Biochemist: The target is a DUF1987 domain-containing protein from Flavobacterium.

Target sequence: MDRIYQIRKQNNQIGNHAGFTLNCSFKKQETSIKTVDFAIDEYEAQWKEATLEGIAIFYAFYKEHFSGELTITIKNIKWFPVDTRDIIVTYVIIRALCEWFQLDFKPILDQYQFESVLFLNDFSFETKDDIHFFIN

Starting minibinder: MKVDIKYFGGDYVVVIFSVRGEDGRLYVRAFEIPLEEFEKADKEKLIEELKEVASRFIYRRARRRRQ

Structural biologist: All structures and binding effects here are inferred by computation, not measured.

Biochemist: The first round changes binder Arg61 to Asp. This helix 2 arginine forms a salt bridge with target Asp37. True or false: the replacement strengthens binding.

Structural biologist: False; predicted binding weakens, and no reliable bound arrangement emerges. Swapping an attraction for like charges probably hurts in this design.

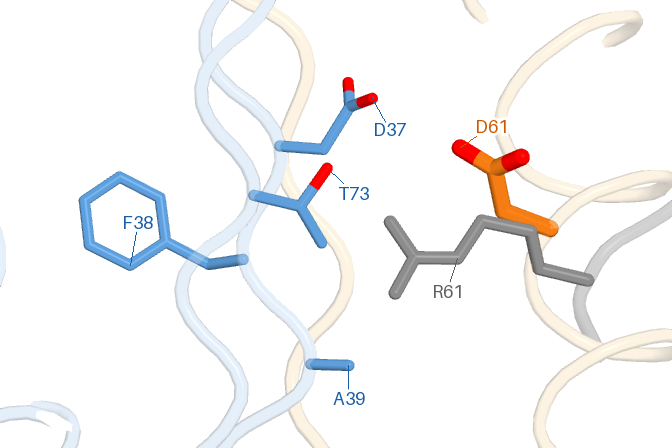
Arg61 to Asp near target Asp37, Phe38 and Ala39, with the old side chain gray, the new orange and target residues blue. The close-ups each come from a single predicted structure, whose polar contacts are dashed; the discussion ignores those that don't recur across predictions.

Biochemist: Next are binder Phe8 to His and Tyr27 to Trp. On strand 1, Phe8 rests against target Leu52 and Glu53; on strand 3, Tyr27 meets target Ala39. Is this worth pursuing?

Structural biologist: No, it is predicted to bind worse, with its placement uncertain. Histidine's polarity or tryptophan's bulk could be responsible.

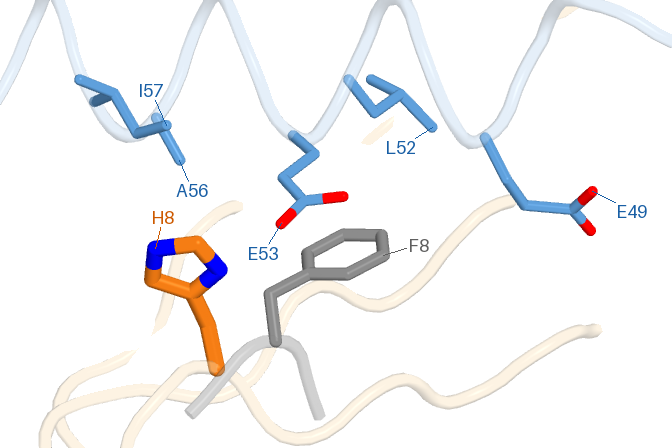
Phe8 to His, overlaid on the earlier pose, near target Glu49, Leu52 and Glu53.

Biochemist: Binder Phe31, on strand 3, has no lasting target contact. Might Phe31 to Tyr bind more poorly?

Structural biologist: No; it should bind far better, and it becomes the running best. Tyr31 lies against target Thr35. The hydroxyl may suit that polar neighbor, though packing alone hardly explains so large a gain.

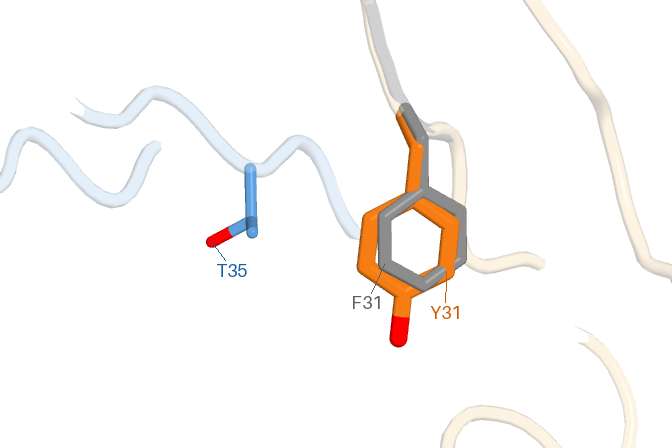
Phe31 to Tyr beside target Thr35.

Biochemist: Binder Gly10 sits in a loop, clear of the target. Claim: Gly10 to Lys and the running best bind about equally.

Structural biologist: False; the variant is predicted to bind worse. Lysine also stays clear, so contacts offer no explanation. The loop may need glycine's backbone freedom.

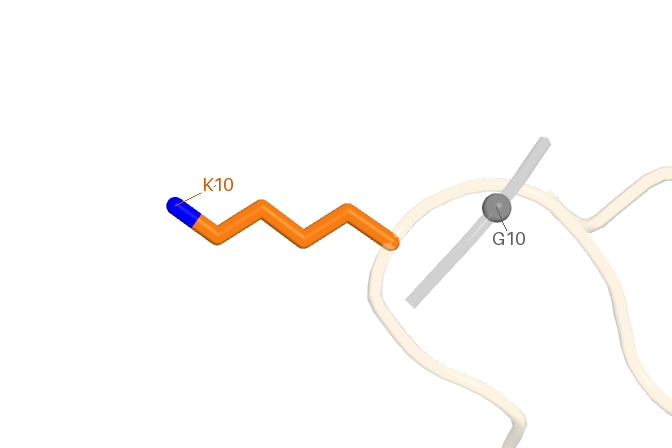
Gly10 to Lys, with no target residue close enough to draw.

Biochemist: Take binder Ile5 to Val, on strand 1, with Phe57 to Ala, on helix 2. Neither currently holds a target contact. Does the binder become less sticky?

Structural biologist: Yes, less sticky in the model. Neither new residue engages the target, although binder Arg20 gains packing against target Glu42. The contacts leave the loss unexplained.

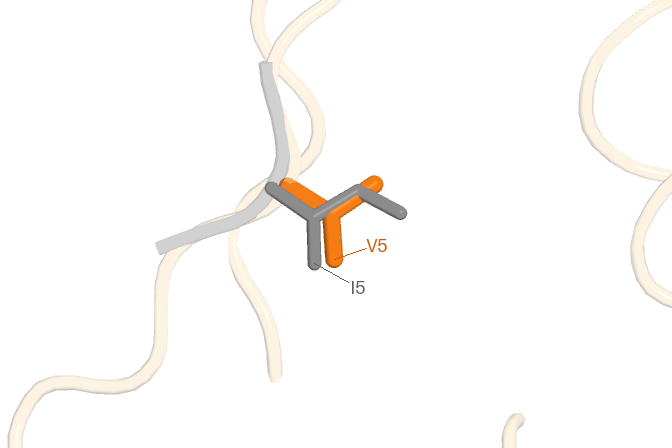
Ile5 to Val, with no target residue within drawing range.

Biochemist: On binder strand 3, Gly24 grazes target Glu42, while Val28 pairs its backbone with target Phe38 and nestles against that residue and Lys48. True or false: Gly24 to His with Val28 to Leu strengthens binding.

Structural biologist: False; predicted binding is much weaker, with no dependable pose. Valine's branched shape favors strands, so leucine may disturb the pairing, but losing glycine could also matter.

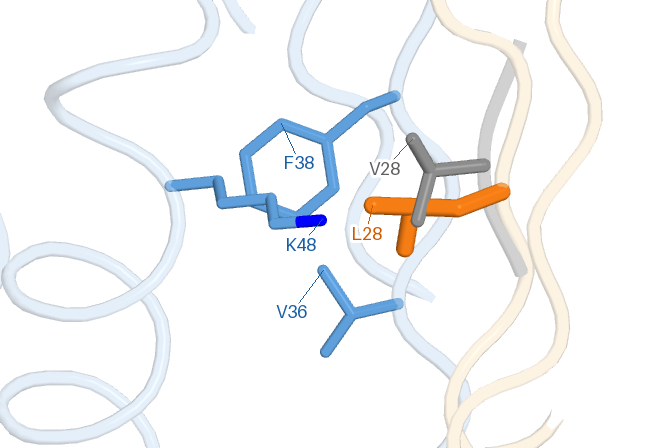
Val28 to Leu among target Val36, Phe38 and Lys48.

Biochemist: Binder Val53, on helix 2, makes no persistent target contact. Is Val53 to Ile worth pursuing?

Structural biologist: Not for binding, which is predicted to be unchanged. Isoleucine is chemically similar and also stays off the interface. We keep valine.

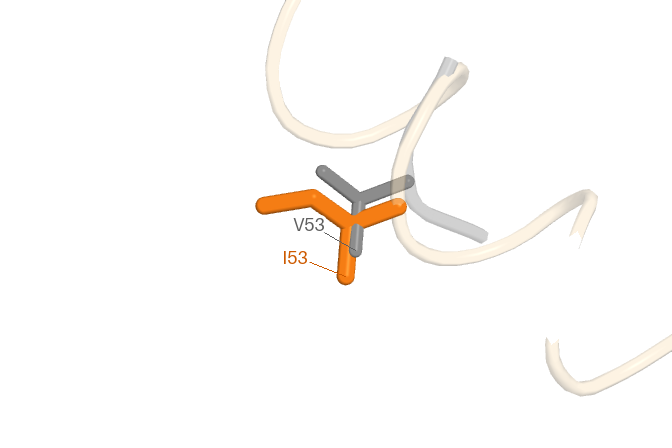
Val53 to Ile, with no target residue near enough to show.

Biochemist: Binder Arg20, on strand 2, forms a salt bridge with target Glu42. Might Arg20 to Gln bind more poorly?

Structural biologist: No; binding should be similar. Glutamine only brushes Glu42, suggesting the bridge contributes little. The running best stands.

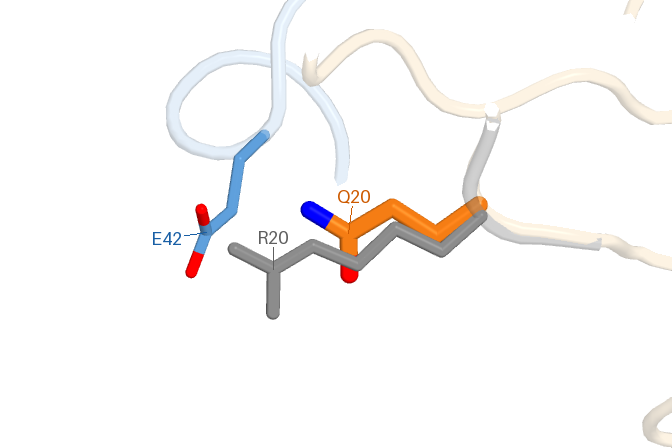
Arg20 to Gln beside target Glu42.

Biochemist: Now binder Tyr27 to Arg and Val28 to Pro, where the strand meets target Ala39, Phe38 and Lys48. Claim: binding stays about equal.

Structural biologist: False; predicted binding is far worse, and the model cannot place the binder with confidence. Proline lacks the backbone NH used in strand pairing, a likely cause, though arginine may contribute.

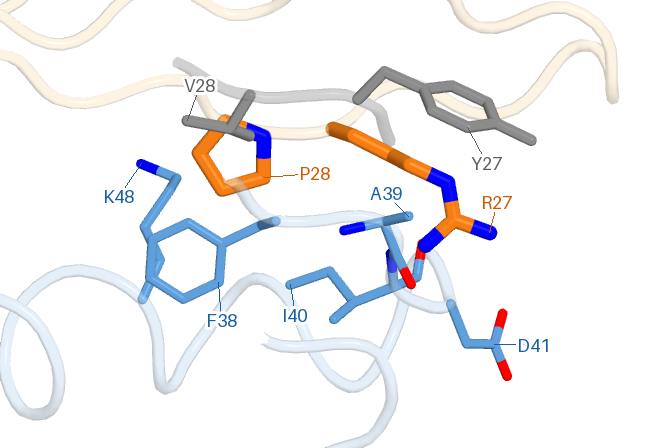
Val28 to Pro and Tyr27 to Arg, overlaid on the earlier pose, near target Phe38, Ala39 and Lys48.

Biochemist: Binder Ala30, on strand 3, pairs with target Val36's backbone and touches Leu52. Binder Arg61 bridges to target Asp37. Do Ala30 to Tyr and Arg61 to Lys reduce stickiness?

Structural biologist: Yes, greatly, by prediction, and no trustworthy pose remains. Lysine preserves the charge, so I suspect tyrosine crowds a small space, but neither is tested alone.

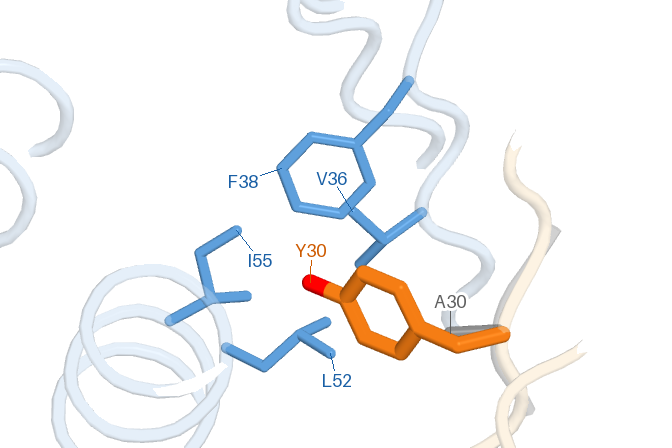
Ala30 to Tyr, overlaid on the earlier pose, among target Val36, Phe38, Leu52 and Ile55.

Biochemist: Binder Gly24 skims target Glu42, and binder Tyr31 leans on target Thr35. True or false: Gly24 to Met with Tyr31 to Asn strengthens binding.

Structural biologist: False; computed binding drops sharply, leaving the docking uncertain. Losing the ring beside Thr35 is a plausible cause, as is replacing the flexible glycine.

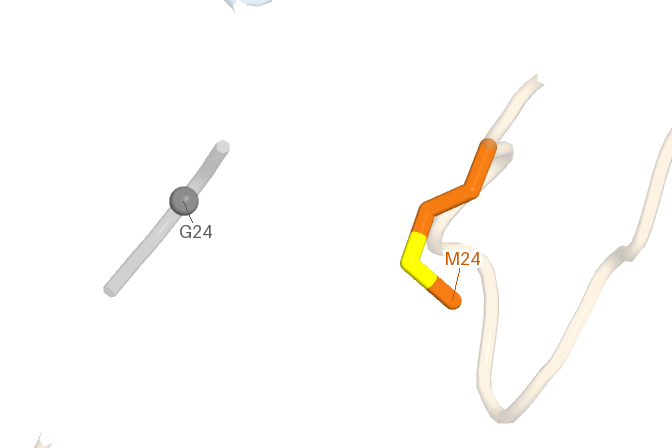
Gly24 to Met, overlaid on the earlier pose, with no target residue close enough to draw.

Biochemist: Binder Leu26 and Ala30 pair with the backbones of target Ile40 and Val36, respectively, and Ala30 touches target Leu52. Is Leu26 to Met with Ala30 to Leu worth pursuing?

Structural biologist: No, it is predicted to bind far worse, without a convincing pose. Bulk at position 30 may push the strands apart, though methionine could share the blame.

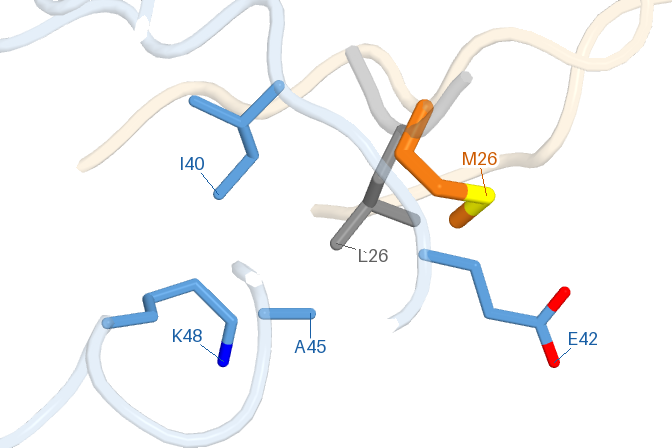
Leu26 to Met, overlaid on the earlier pose, near target Ile40, Ala45 and Lys48.

Biochemist: Binder Phe8 covers target Glu49, Leu52 and Glu53, and binder Ile16, on strand 2, also meets Leu52. Might Phe8 to Met with Ile16 to Val bind more poorly?

Structural biologist: Yes, much poorer binding is expected, and the arrangement is unresolved. Removing a ring and shortening its neighbor probably loosens the hydrophobic packing against that target helix.

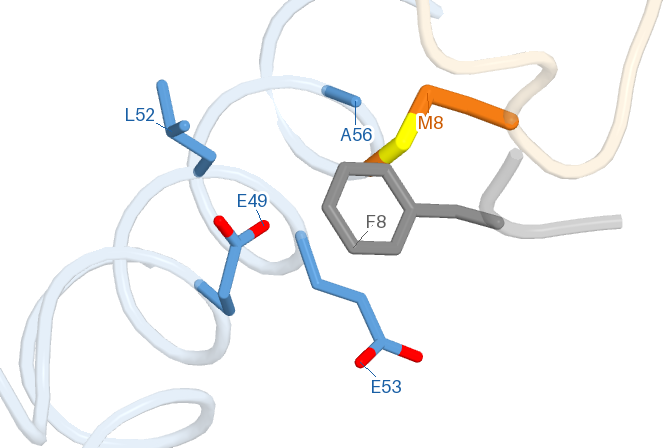
Phe8 to Met near target Glu49, Leu52 and Glu53.

Biochemist: Consider binder Phe8 to Tyr, on that same helix patch, with Arg61 to His, opposite target Asp37. Claim: this and the running best bind about equally.

Structural biologist: False; predicted binding is far worse. Tyr8 hydrogen-bonds to target Glu49 instead of packing, and His61 leaves Asp37. Binder Lys6 and Ala30 also lose packing against target Glu49 and Leu52, respectively. The new bond apparently cannot repay these losses.

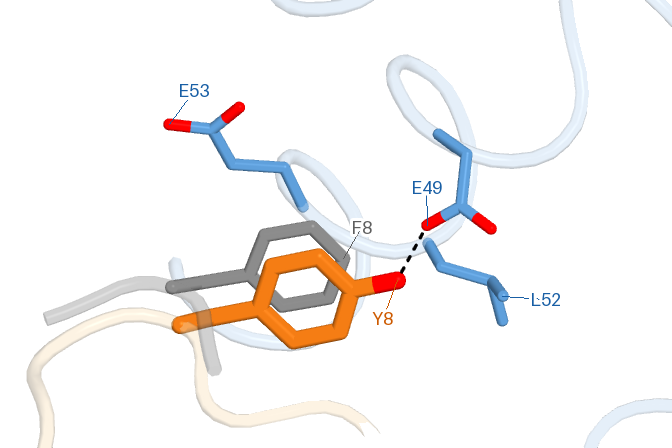
Phe8 to Tyr beside target Glu49, Leu52 and Glu53.

Biochemist: Binder Glu32, on strand 3, forms a salt bridge with target Lys34, as binder Arg61 does with target Asp37. Do Glu32 to Leu and Arg61 to Glu make the binder less sticky?

Structural biologist: No, it is predicted to be far stickier, and both enter the running best. Leu32 pairs its backbone with Lys34 and packs against target Ile55, Ala56 and Tyr59. Glu61 has no stable contact. Binder Tyr12 shifts from target Ala56 to Tyr59 and Ala60, and binder Arg25 loses its hydrogen bond to target Lys75. Longer pairing and hydrophobic burial plausibly outweigh the lost bridges, although neither replacement is isolated. An acid at 61 is evidently tolerable here.

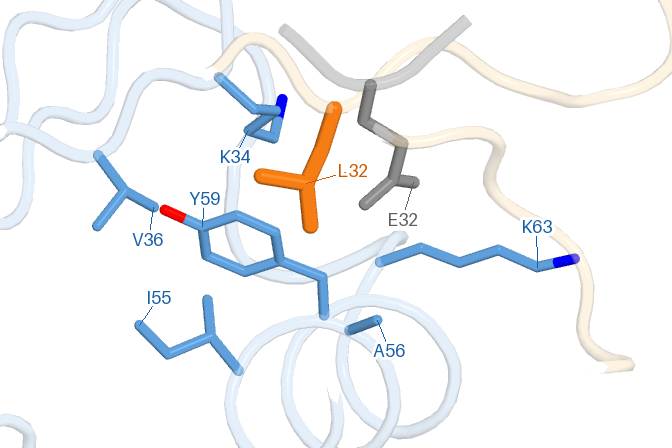
Glu32 to Leu among target Lys34, Ile55, Ala56 and Tyr59.

Biochemist: Binder Arg29, on strand 3, touches target Thr35 and bridges to Asp37; binder Ala30 meets target Val36 and Leu52. True or false: Arg29 to Tyr with Ala30 to Leu strengthens binding.

Structural biologist: False; predicted binding falls steeply, with no settled pose. Crowding at position 30 again fits, but so does losing the remaining bridge to Asp37.

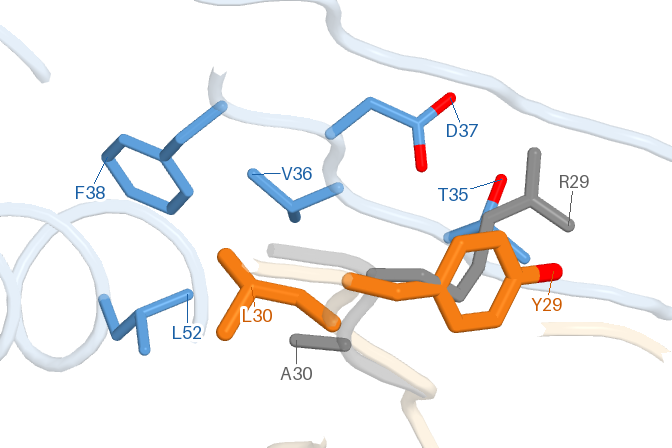
Ala30 to Leu and Arg29 to Tyr, overlaid on the earlier pose, near target Thr35, Val36, Asp37 and Leu52.

Biochemist: Binder Asp11, on strand 2, bridges to target Lys63; binder Leu32 contacts target Lys34, Ile55, Ala56 and Tyr59. Is Asp11 to Ala with Leu32 to Ile worth pursuing?

Structural biologist: Not for binding; the prediction is unchanged, so neither is kept. Ala11 loses the bridge, while Ile32 retains the backbone pairing and Ile55. Binder Arg29 packs less against target Asp37, but binder Phe8 and Leu26 gain target Ala56 and Lys48, respectively, perhaps compensating.

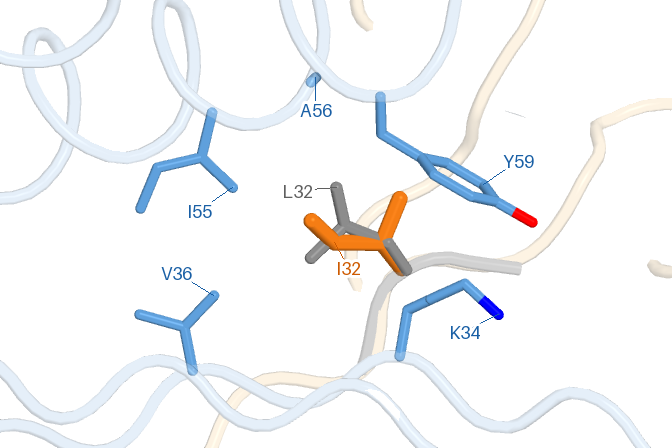
Leu32 to Ile near target Lys34, Ile55, Ala56 and Tyr59.

Biochemist: Binder Tyr12, on strand 2, lies against target Tyr59 and Ala60, and binder Phe57 now touches target Asp37. Might Tyr12 to Leu with Phe57 to Ala bind more poorly?

Structural biologist: No; it should bind better, and it becomes the running best. Leu12 packs against target Ala56 and Tyr59, while Ala57 makes no lasting contact. Binder Phe8 gains target Ala56, and binder Arg65 reaches target Ala39. Binder Phe8 and Val14 leave target Leu52, and binder Lys6 packs less against target Glu49. Leucine may fit this hydrophobic surface more snugly, but the credit stays with the pair.

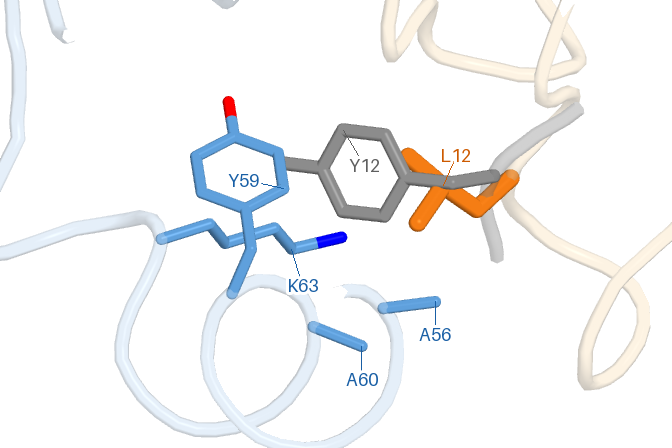
Tyr12 to Leu near target Ala56, Tyr59 and Ala60.

Biochemist: Binder Val28 pairs with target Phe38 and packs against it and Lys48. Claim: Val28 to Trp and the running best bind about equally.

Structural biologist: False; predicted binding is far worse. Trp28 keeps only Lys48. Binder Arg25 and Arg29 lose their holds on target Ala39 and Thr35, respectively, despite gains for binder Lys6 and Arg20 at target Glu49 and Glu42. The large ring probably pries the strands apart.

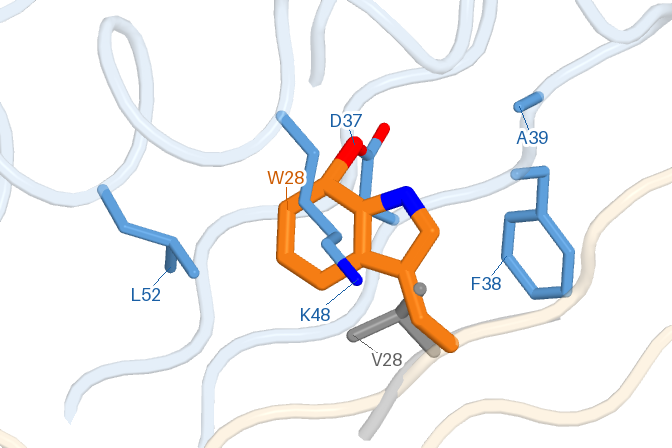
Val28 to Trp among target Phe38, Lys48 and Leu52.

Biochemist: Which design is best overall?

Structural biologist: The one carrying Tyr12 to Leu, Phe31 to Tyr, Glu32 to Leu, Phe57 to Ala and Arg61 to Glu. It is predicted to bind far better than the start, with a confidently modelled interface.

Final sequence: MKVDIKYFGGDLVVVIFSVRGEDGRLYVRAYLIPLEEFEKADKEKLIEELKEVASRAIYREARRRRQ

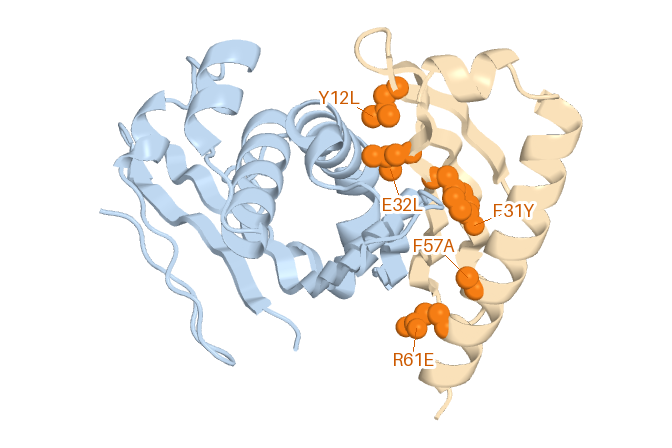
The final complex, with the target pale blue, the binder pale orange and side chains differing from the start as orange spheres.

Biochemist: What does this target want from a binder?

Structural biologist: The predictions favor a strand whose backbone pairs at binder positions 26, 28, 30 and 32 with target Ile40, Phe38, Val36 and Lys34. They favor compact valine at binder 28, small alanine at 30, tyrosine at 31 beside target Thr35, and leucine or isoleucine at 32.

Against the target helix spanning Leu52 to Tyr59, they favor hydrophobic side chains: binder Phe8, Leu12 and Ile16. Binder Lys6 and Arg29 supply positive partners for target Glu49 and Asp37, while the bridges from binder positions 11, 20 and 61 appear dispensable in some settings.

They disfavor bulk at binder 28 or 30, proline in the paired strand, and replacing binder Phe8, Gly10 or Gly24. Apart from Gly10 to Lys and Val28 to Trp, those warnings rest on paired replacements and are less certain.